The target is the ECF-subfamily sigma-24 subunit of RNA polymerase from Bacillota.

Target sequence: MAETVVAPDEAGLVERAGHDPEAFLELYNRHVNGLYRFAFYRLGNREEAEDAVSQTFLQAMRYLDRYEQRGIPFRHWLYRIAAGVISRAADYRRREIPLTAGRFDTGTGDPEALPERLDLAALLRTLPATQQEVLVLRYVQDLSLREVAQITGRSEGAVKQLAWRGLRTLRERMGIGGPQG

Starting nanobody, numbered sequentially along the chain: QVQLVESGGGLVQPGGSLRLSCAASGFTVNQLGSGWFRQDPGKEREFVAALSWSGSSTAYADSVKGRFTISRDNAKNTLYLQMNNPKPEDTAVYYCARGPLAFLIEGSRFVFYWGQGTQVTVSS

In silico complex, binder last:
Amino acid sequence: MAETVVAPDEAGLVERAGHDPEAFLELYNRHVNGLYRFAFYRLGNREEAEDAVSQTFLQAMRYLDRYEQRGIPFRHWLYRIAAGVISRAADYRRREIPLTAGRFDTGTGDPEALPERLDLAALLRTLPATQQEVLVLRYVQDLSLREVAQITGRSEGAVKQLAWRGLRTLRERMGIGGPQG
Amino acid sequence: QVQLVESGGGLVQPGGSLRLSCAASGFTVNQLGSGWFRQDPGKEREFVAALSWSGSSTAYADSVKGRFTISRDNAKNTLYLQMNNPKPEDTAVYYCARGPLAFLIEGSRFVFYWGQGTQVTVSS
Repeated sequence: MAETVVAPDEAGLVERAGHDPEAFLELYNRHVNGLYRFAFYRLGNREEAEDAVSQTFLQAMRYLDRYEQRGIPFRHWLYRIAAGVISRAADYRRREIPLTAGRFDTGTGDPEALPERLDLAALLRTLPATQQEVLVLRYVQDLSLREVAQITGRSEGAVKQLAWRGLRTLRERMGIGGPQG
Repeated sequence: QVQLVESGGGLVQPGGSLRLSCAASGFTVNQLGSGWFRQDPGKEREFVAALSWSGSSTAYADSVKGRFTISRDNAKNTLYLQMNNPKPEDTAVYYCARGPLAFLIEGSRFVFYWGQGTQVTVSS
């Protein structure tokens, strides 16, 4: 049974954060590492992940007065913002790089990139964005189906289906992509 | 308690150079960027330069690009601003700042920690 851990006094911090920089700093400290891990798995680049995290918190601060604690936990609202920021970063990169450059332009393109060894995280980044998001939240962030549903704004059934499709594709690619001797 | 202490300010000739330093102490958060702001009397502090917490990204105000360079020495916990080819309009009190990179770029209202400032005067 996955237990949702509610940090003590987080509701109080959120109420004060619009007027109290120390309260907002505490919210930042609590969540920055988890958000960075989420962004890094999705973007594969330290610079882009750090930027996504900082943009997420900037948006959270700008729209804090629109957050309603009765809807979803602050953490899940924050991750919802992060998912949007990450999606826009991934889409922007796709528009800047011609699609004819390769079938799977993973965003490295650097001829000095690390060896061609299969990297599960890199393979995950080849999936449709919604499948990446669900898989990372579910299996890297170890969130329950309900929590992922709240973050993505989808039903639990839709989350299950997206995860199943993503895992199926990954299994197929690992079975096909084995190294040749 | 986080403290930021700037040093290295003073008088400099146009076309010369000056290096500002900011020693940080008491810092317990690892995921904050570092930056420099400057302020004329009666005006808000304006962004000059920032460095991401990892050191992989920098940002500069258009007015200082190509002339100023932000860097740091992690072993000394010290941030630097190398000011090359300063102009009279660069005269200001310079402040060290900490916050997420996007916050620093957005402006002075979103800075988490400030230093006390050091005066830089570029002779006319």

All structures and binding effects here are model predictions, and experiments might show something different.

Round 1 changes the nanobody's phenylalanine 110 to tryptophan, and predicted binding is essentially unchanged. This CDR3 residue rests on the target's Met61, and the larger ring also reaches Pro21 and Phe24. The extra contact brings no clear benefit, so the starting design remains the current lead.

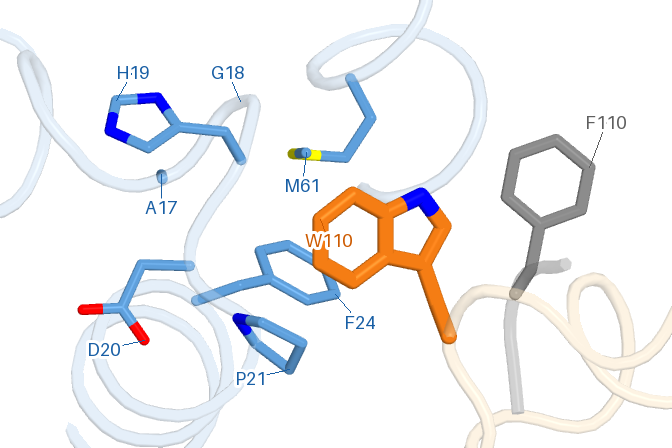
Phenylalanine 110 (gray) to tryptophan (orange), with target residues including Pro21, Phe24 and Met61 in blue. In every panel, a dashed line is a polar contact in that particular model; only those that persist from model to model count as bonds in the text.

In round 2, serine 56 to arginine in CDR2 reduces predicted binding. Serine lies against the target's Glu47, which might seem to invite a positive charge. Arginine instead ends up near the target's Arg46, and repulsion between them probably explains the loss. Serine stays.

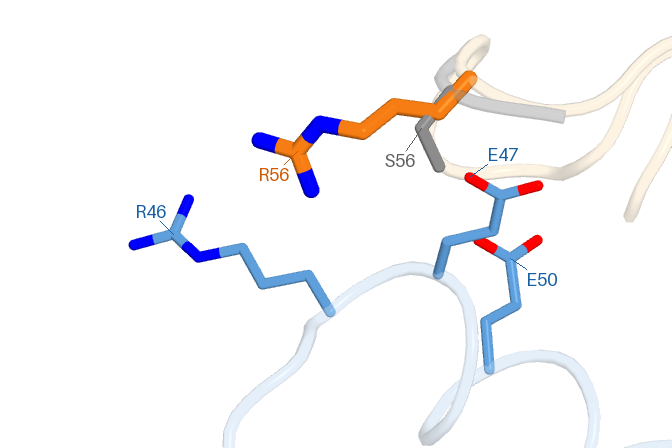
Serine 56 to arginine, beside the target's Arg46, Glu47 and Glu50.

Round 3 takes the neighboring serine 57 to aspartate, and the modelled interface deteriorates. Serine only grazes the target's Glu47, whereas aspartate presses against it, bringing negative charges together in a likely unfavorable pairing. The binder's Ala102 also loses contact with the target's Gln55. The substitution is dropped.

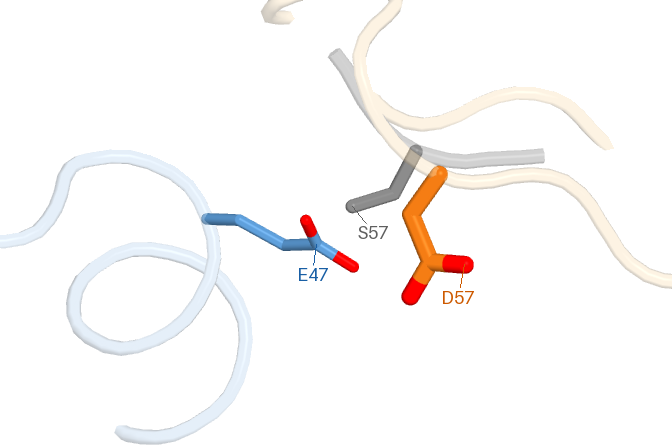
Serine 57 to aspartate, with the target's Glu47.

With tyrosine 113 to valine in round 4, predicted binding is reduced. The CDR3 tyrosine covers the target's Leu25, while valine, apparently too short, holds no steady contact. Elsewhere, the binder's Ser57 gains a hydrogen bond to the target's Glu47, and Ala102 again leaves Gln55. Tyrosine is retained.

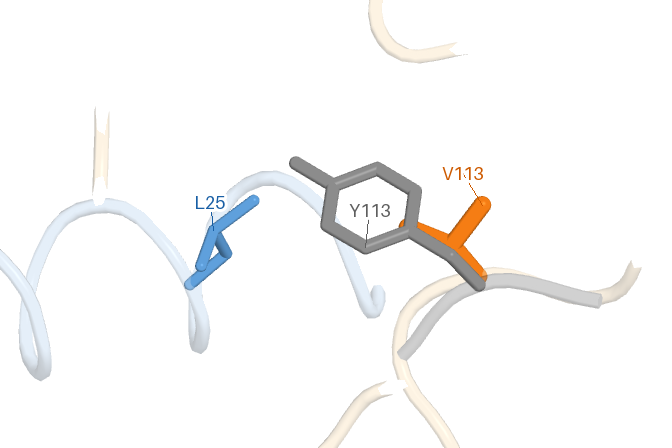
Tyrosine 113 to valine, with the target's Leu25.

Round 5 combines valine 29 to alanine with phenylalanine 103 to tryptophan, and the modelled interface deteriorates sharply. In the current lead, CDR1's Val29 touches the target's Asn29, and CDR3's Phe103 sits in a hydrophobic patch formed by the target's Phe24, Phe57, Leu58 and Met61. The variant cannot be placed reliably. Tryptophan may crowd the patch or alanine may remove support, but their effects cannot be separated. Neither is kept.

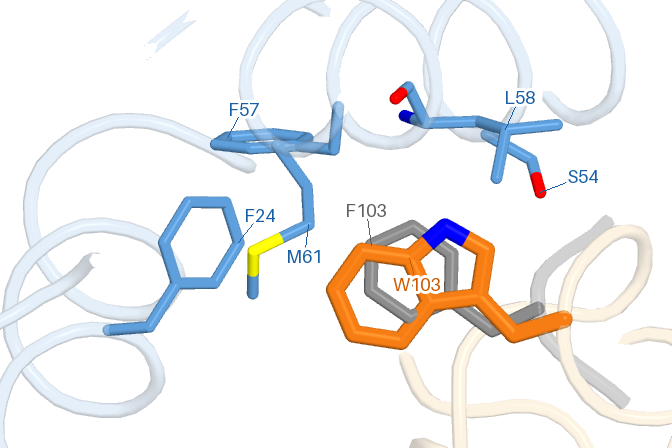
Phenylalanine 103 to tryptophan, among the target's Phe24, Phe57, Leu58 and Met61.

Proline 100 to leucine, in round 6, greatly reduces predicted binding. Proline fits against the target's Tyr28 and Ser54, while leucine leaves the binding arrangement uncertain. Proline's compact ring restricts the backbone and may hold CDR3 in shape. It stays.

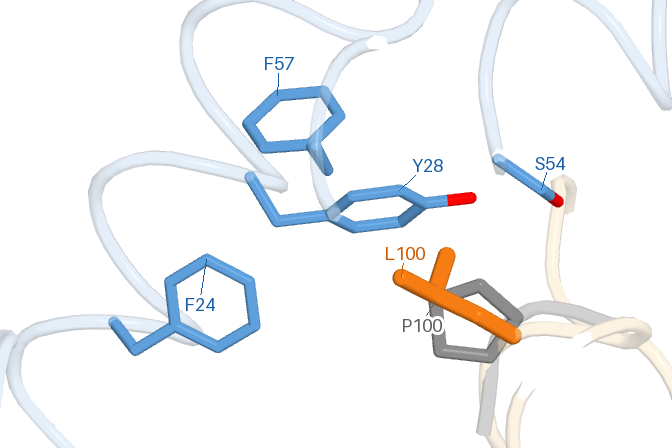
Proline 100 to leucine, near the target's Phe24, Tyr28, Ser54 and Phe57.

Round 7 changes serine 56 to asparagine and leaves predicted binding about the same. Like serine, asparagine rests on the target's Glu47, suggesting that another modest, uncharged side chain serves equally well. The current lead stands.

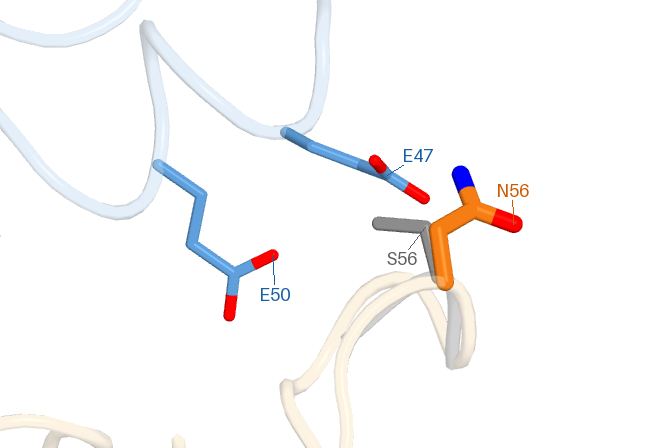
Serine 56 to asparagine, beside the target's Glu47 and Glu50.

In round 8, glutamine 31 to arginine in CDR1 improves the modelled interface. Arginine preserves glutamine's backbone hydrogen bond to the target's Tyr28, its packing against Val32 and its hydrogen bond to Asn33, while extending to Tyr36. The binder's Val29 also settles against the target's Tyr28. The longer side chain plausibly helps by covering more of this helix. This variant becomes the current lead.

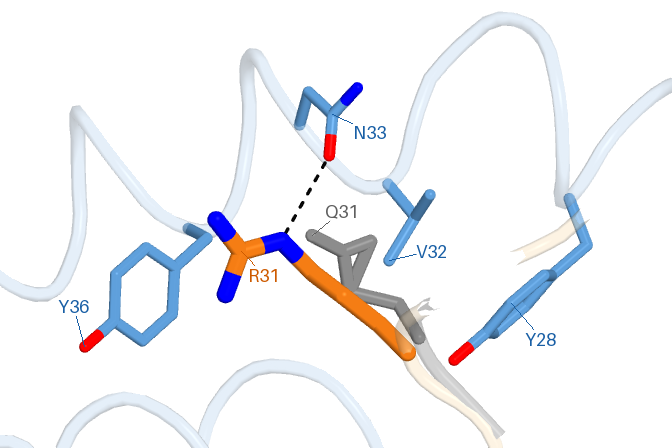
Glutamine 31 to arginine, along the target's Tyr28, Val32, Asn33 and Tyr36.

Round 9 takes leucine 101 to alanine in CDR3, and predicted binding falls steeply. Both residues merely brush the target's Ser54, and the binder's Ala102 even gains a backbone hydrogen bond to that serine. The contacts do not explain the loss, though leucine may support the loop's own structure. Leucine is retained.

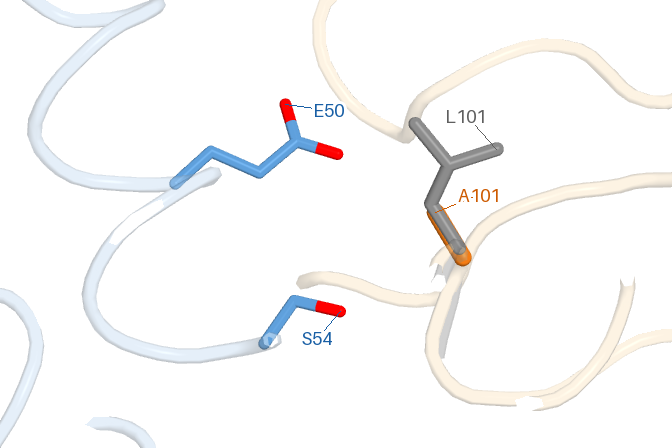
Leucine 101 to alanine, near the target's Glu50 and Ser54.

Round 10 pairs serine 56 to glycine with leucine 101 to alanine, and predicted binding is reduced. Glycine gives up most of the contact with the target's Glu47, and alanine again only skims Ser54. Given the previous round, losing leucine is the likelier cause. The pair is discarded.

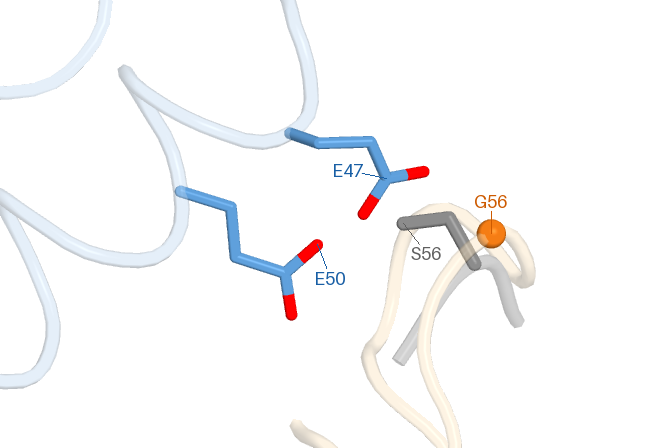
Serine 56 to glycine in the double variant, with the target's Glu47 and Glu50.

Serine 56 to glycine alone, in round 11, leaves the modelled interface about as good as before. Contact with the target's Glu47 fades at no evident cost, which points to Ala101 as the liability in round 10. The current lead keeps its serine.

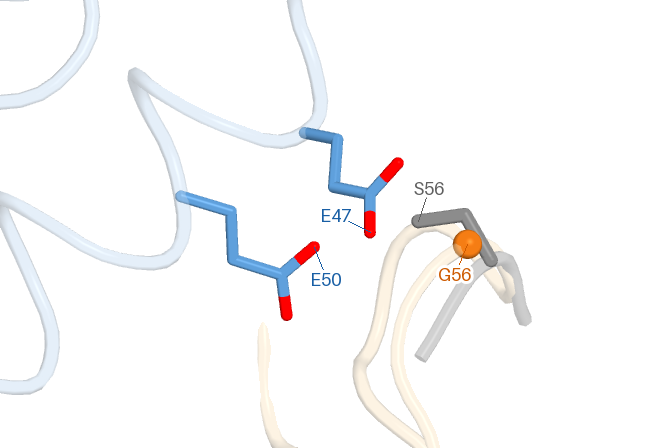
Serine 56 to glycine alone, with the target's Glu47 and Glu50.

In round 12, tyrosine 113 to leucine makes the modelled interface deteriorate markedly. Leucine scarcely reaches the target's Leu25, and CDR1's contacts shift. The binder's Val29 leaves the target's Tyr28 and Asn29, while its Asn30 gains a hydrogen bond to Asn33 and its Leu32 meets Leu25. With valine also falling short, hydrophobicity alone seems unable to replace tyrosine's reach and flat ring. Tyrosine stays.

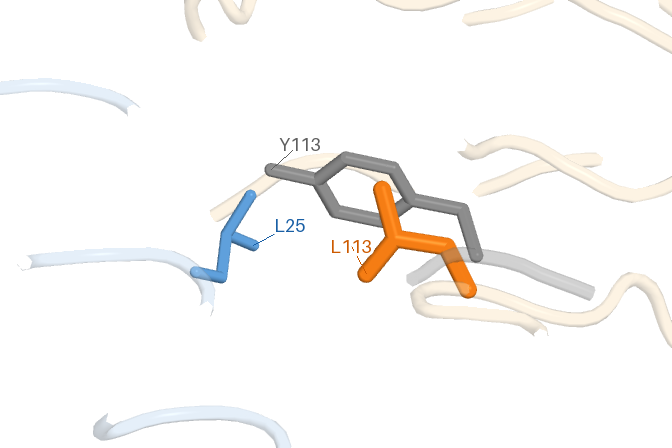
Tyrosine 113 to leucine, with the target's Leu25.

Round 13 changes proline 100 to tyrosine, and predicted binding is greatly reduced. Proline's fit against the target's Tyr28 and Ser54 gives way to a complex with no reliable placement. As with leucine, added bulk or lost backbone restraint could be responsible. The substitution is dropped.

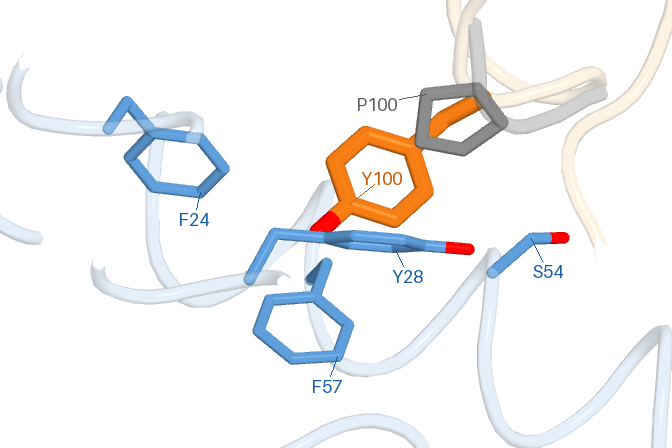
Proline 100 to tyrosine, overlaid on the earlier design's pose near the target's Phe24, Tyr28, Ser54 and Phe57.

Round 14 combines arginine 31 to phenylalanine with glycine 107 to leucine, and the modelled interface improves. Phenylalanine keeps the backbone hydrogen bond to the target's Tyr28 and lies across Val32, Asn33 and Tyr36, giving up arginine's hydrogen bond to Asn33. The binder's Asn30 now bonds to Asn33 and, through the backbone, to Tyr28. In CDR3, where glycine made no steady contact, leucine covers the target's Leu58 and Met61. The binder's Trp53 also meets the target's Arg46, while Val29 leaves Asn29. Both substitutions plausibly bury nonpolar surface, but neither can be credited alone. Both enter the current lead.

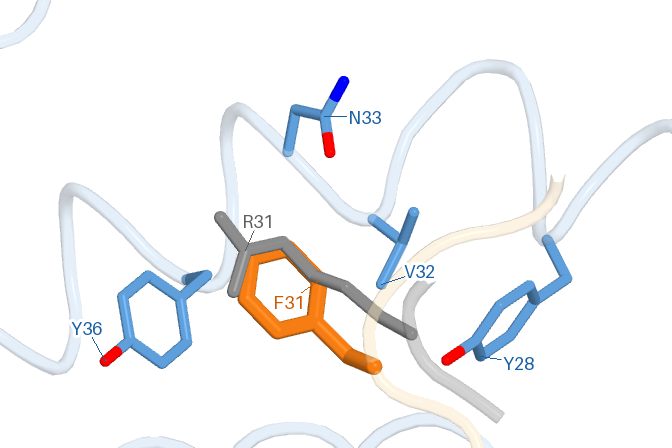
Arginine 31 to phenylalanine, along the target's Tyr28, Val32, Asn33 and Tyr36.

With phenylalanine 103 to isoleucine in round 15, predicted binding is improved. Phenylalanine by now touches the target's Phe24, Phe57 and Leu58, and isoleucine keeps Phe24 and Leu58. The binder's Val29 regains the target's Asn29, while its Phe31, Trp53 and Phe110 lose contact with Asn33, Arg46 and Pro21, respectively. These contacts do not readily explain the gain, though a smaller, branched side chain may seat the loop better. The substitution is kept.

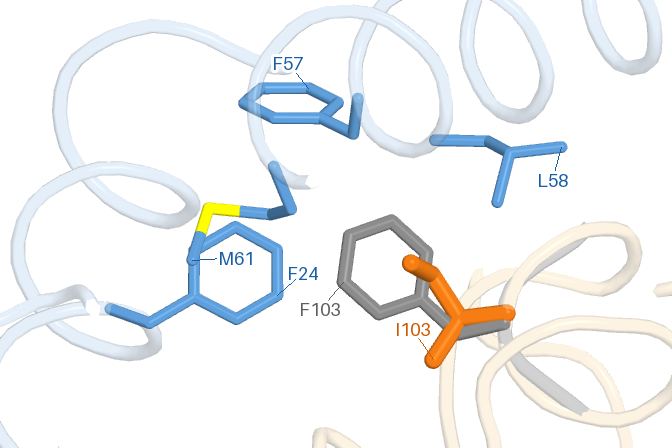
Phenylalanine 103 to isoleucine, with the old binder overlaid on the new pose beside the target's Phe24, Phe57, Leu58 and Met61.

This design, carrying Phe31, Ile103 and Leu107, is the best overall, with a confidently modelled interface and predicted binding far better than at the start.

Final sequence: QVQLVESGGGLVQPGGSLRLSCAASGFTVNFLGSGWFRQDPGKEREFVAALSWSGSSTAYADSVKGRFTISRDNAKNTLYLQMNNPKPEDTAVYYCARGPLAILIELSRFVFYWGQGTQVTVSS

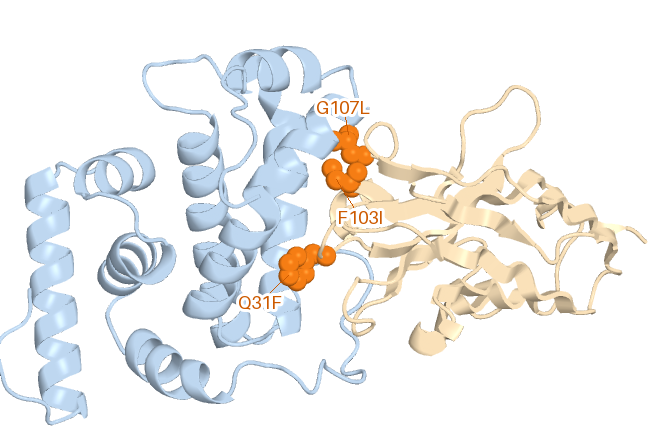
The final complex, with the target pale blue, the binder pale orange and side chains that differ from the start as orange spheres.

The predictions favor a binder that covers the target's hydrophobic helical face at Phe24, Leu25, Leu58 and Met61. CDR3 does this with aliphatic side chains at 103 and 107 and aromatic ones at 110, 112 and 113. In CDR1, they favor a large residue at 31 reaching the target's Val32 and Tyr36, with Val29 and Leu32 against the target's Tyr28. Polar contacts complete the modelled interface: the binder's Asn30 bonds to the target's Asn33, its Ser54 to Glu50, and its Glu106 forms a salt bridge with Arg62.

The predictions also favor keeping the binder's Pro100, Tyr113 and Leu101, even though Leu101 hardly meets the target. Position 56 tolerates small, uncharged residues. They argue against arginine there or aspartate at 57, where the target's adjacent Arg46 and Glu47 can put either charge next to its like. Fit appears to matter more than bulk, since enlarging position 110 adds nothing evident and shrinking 103 helps.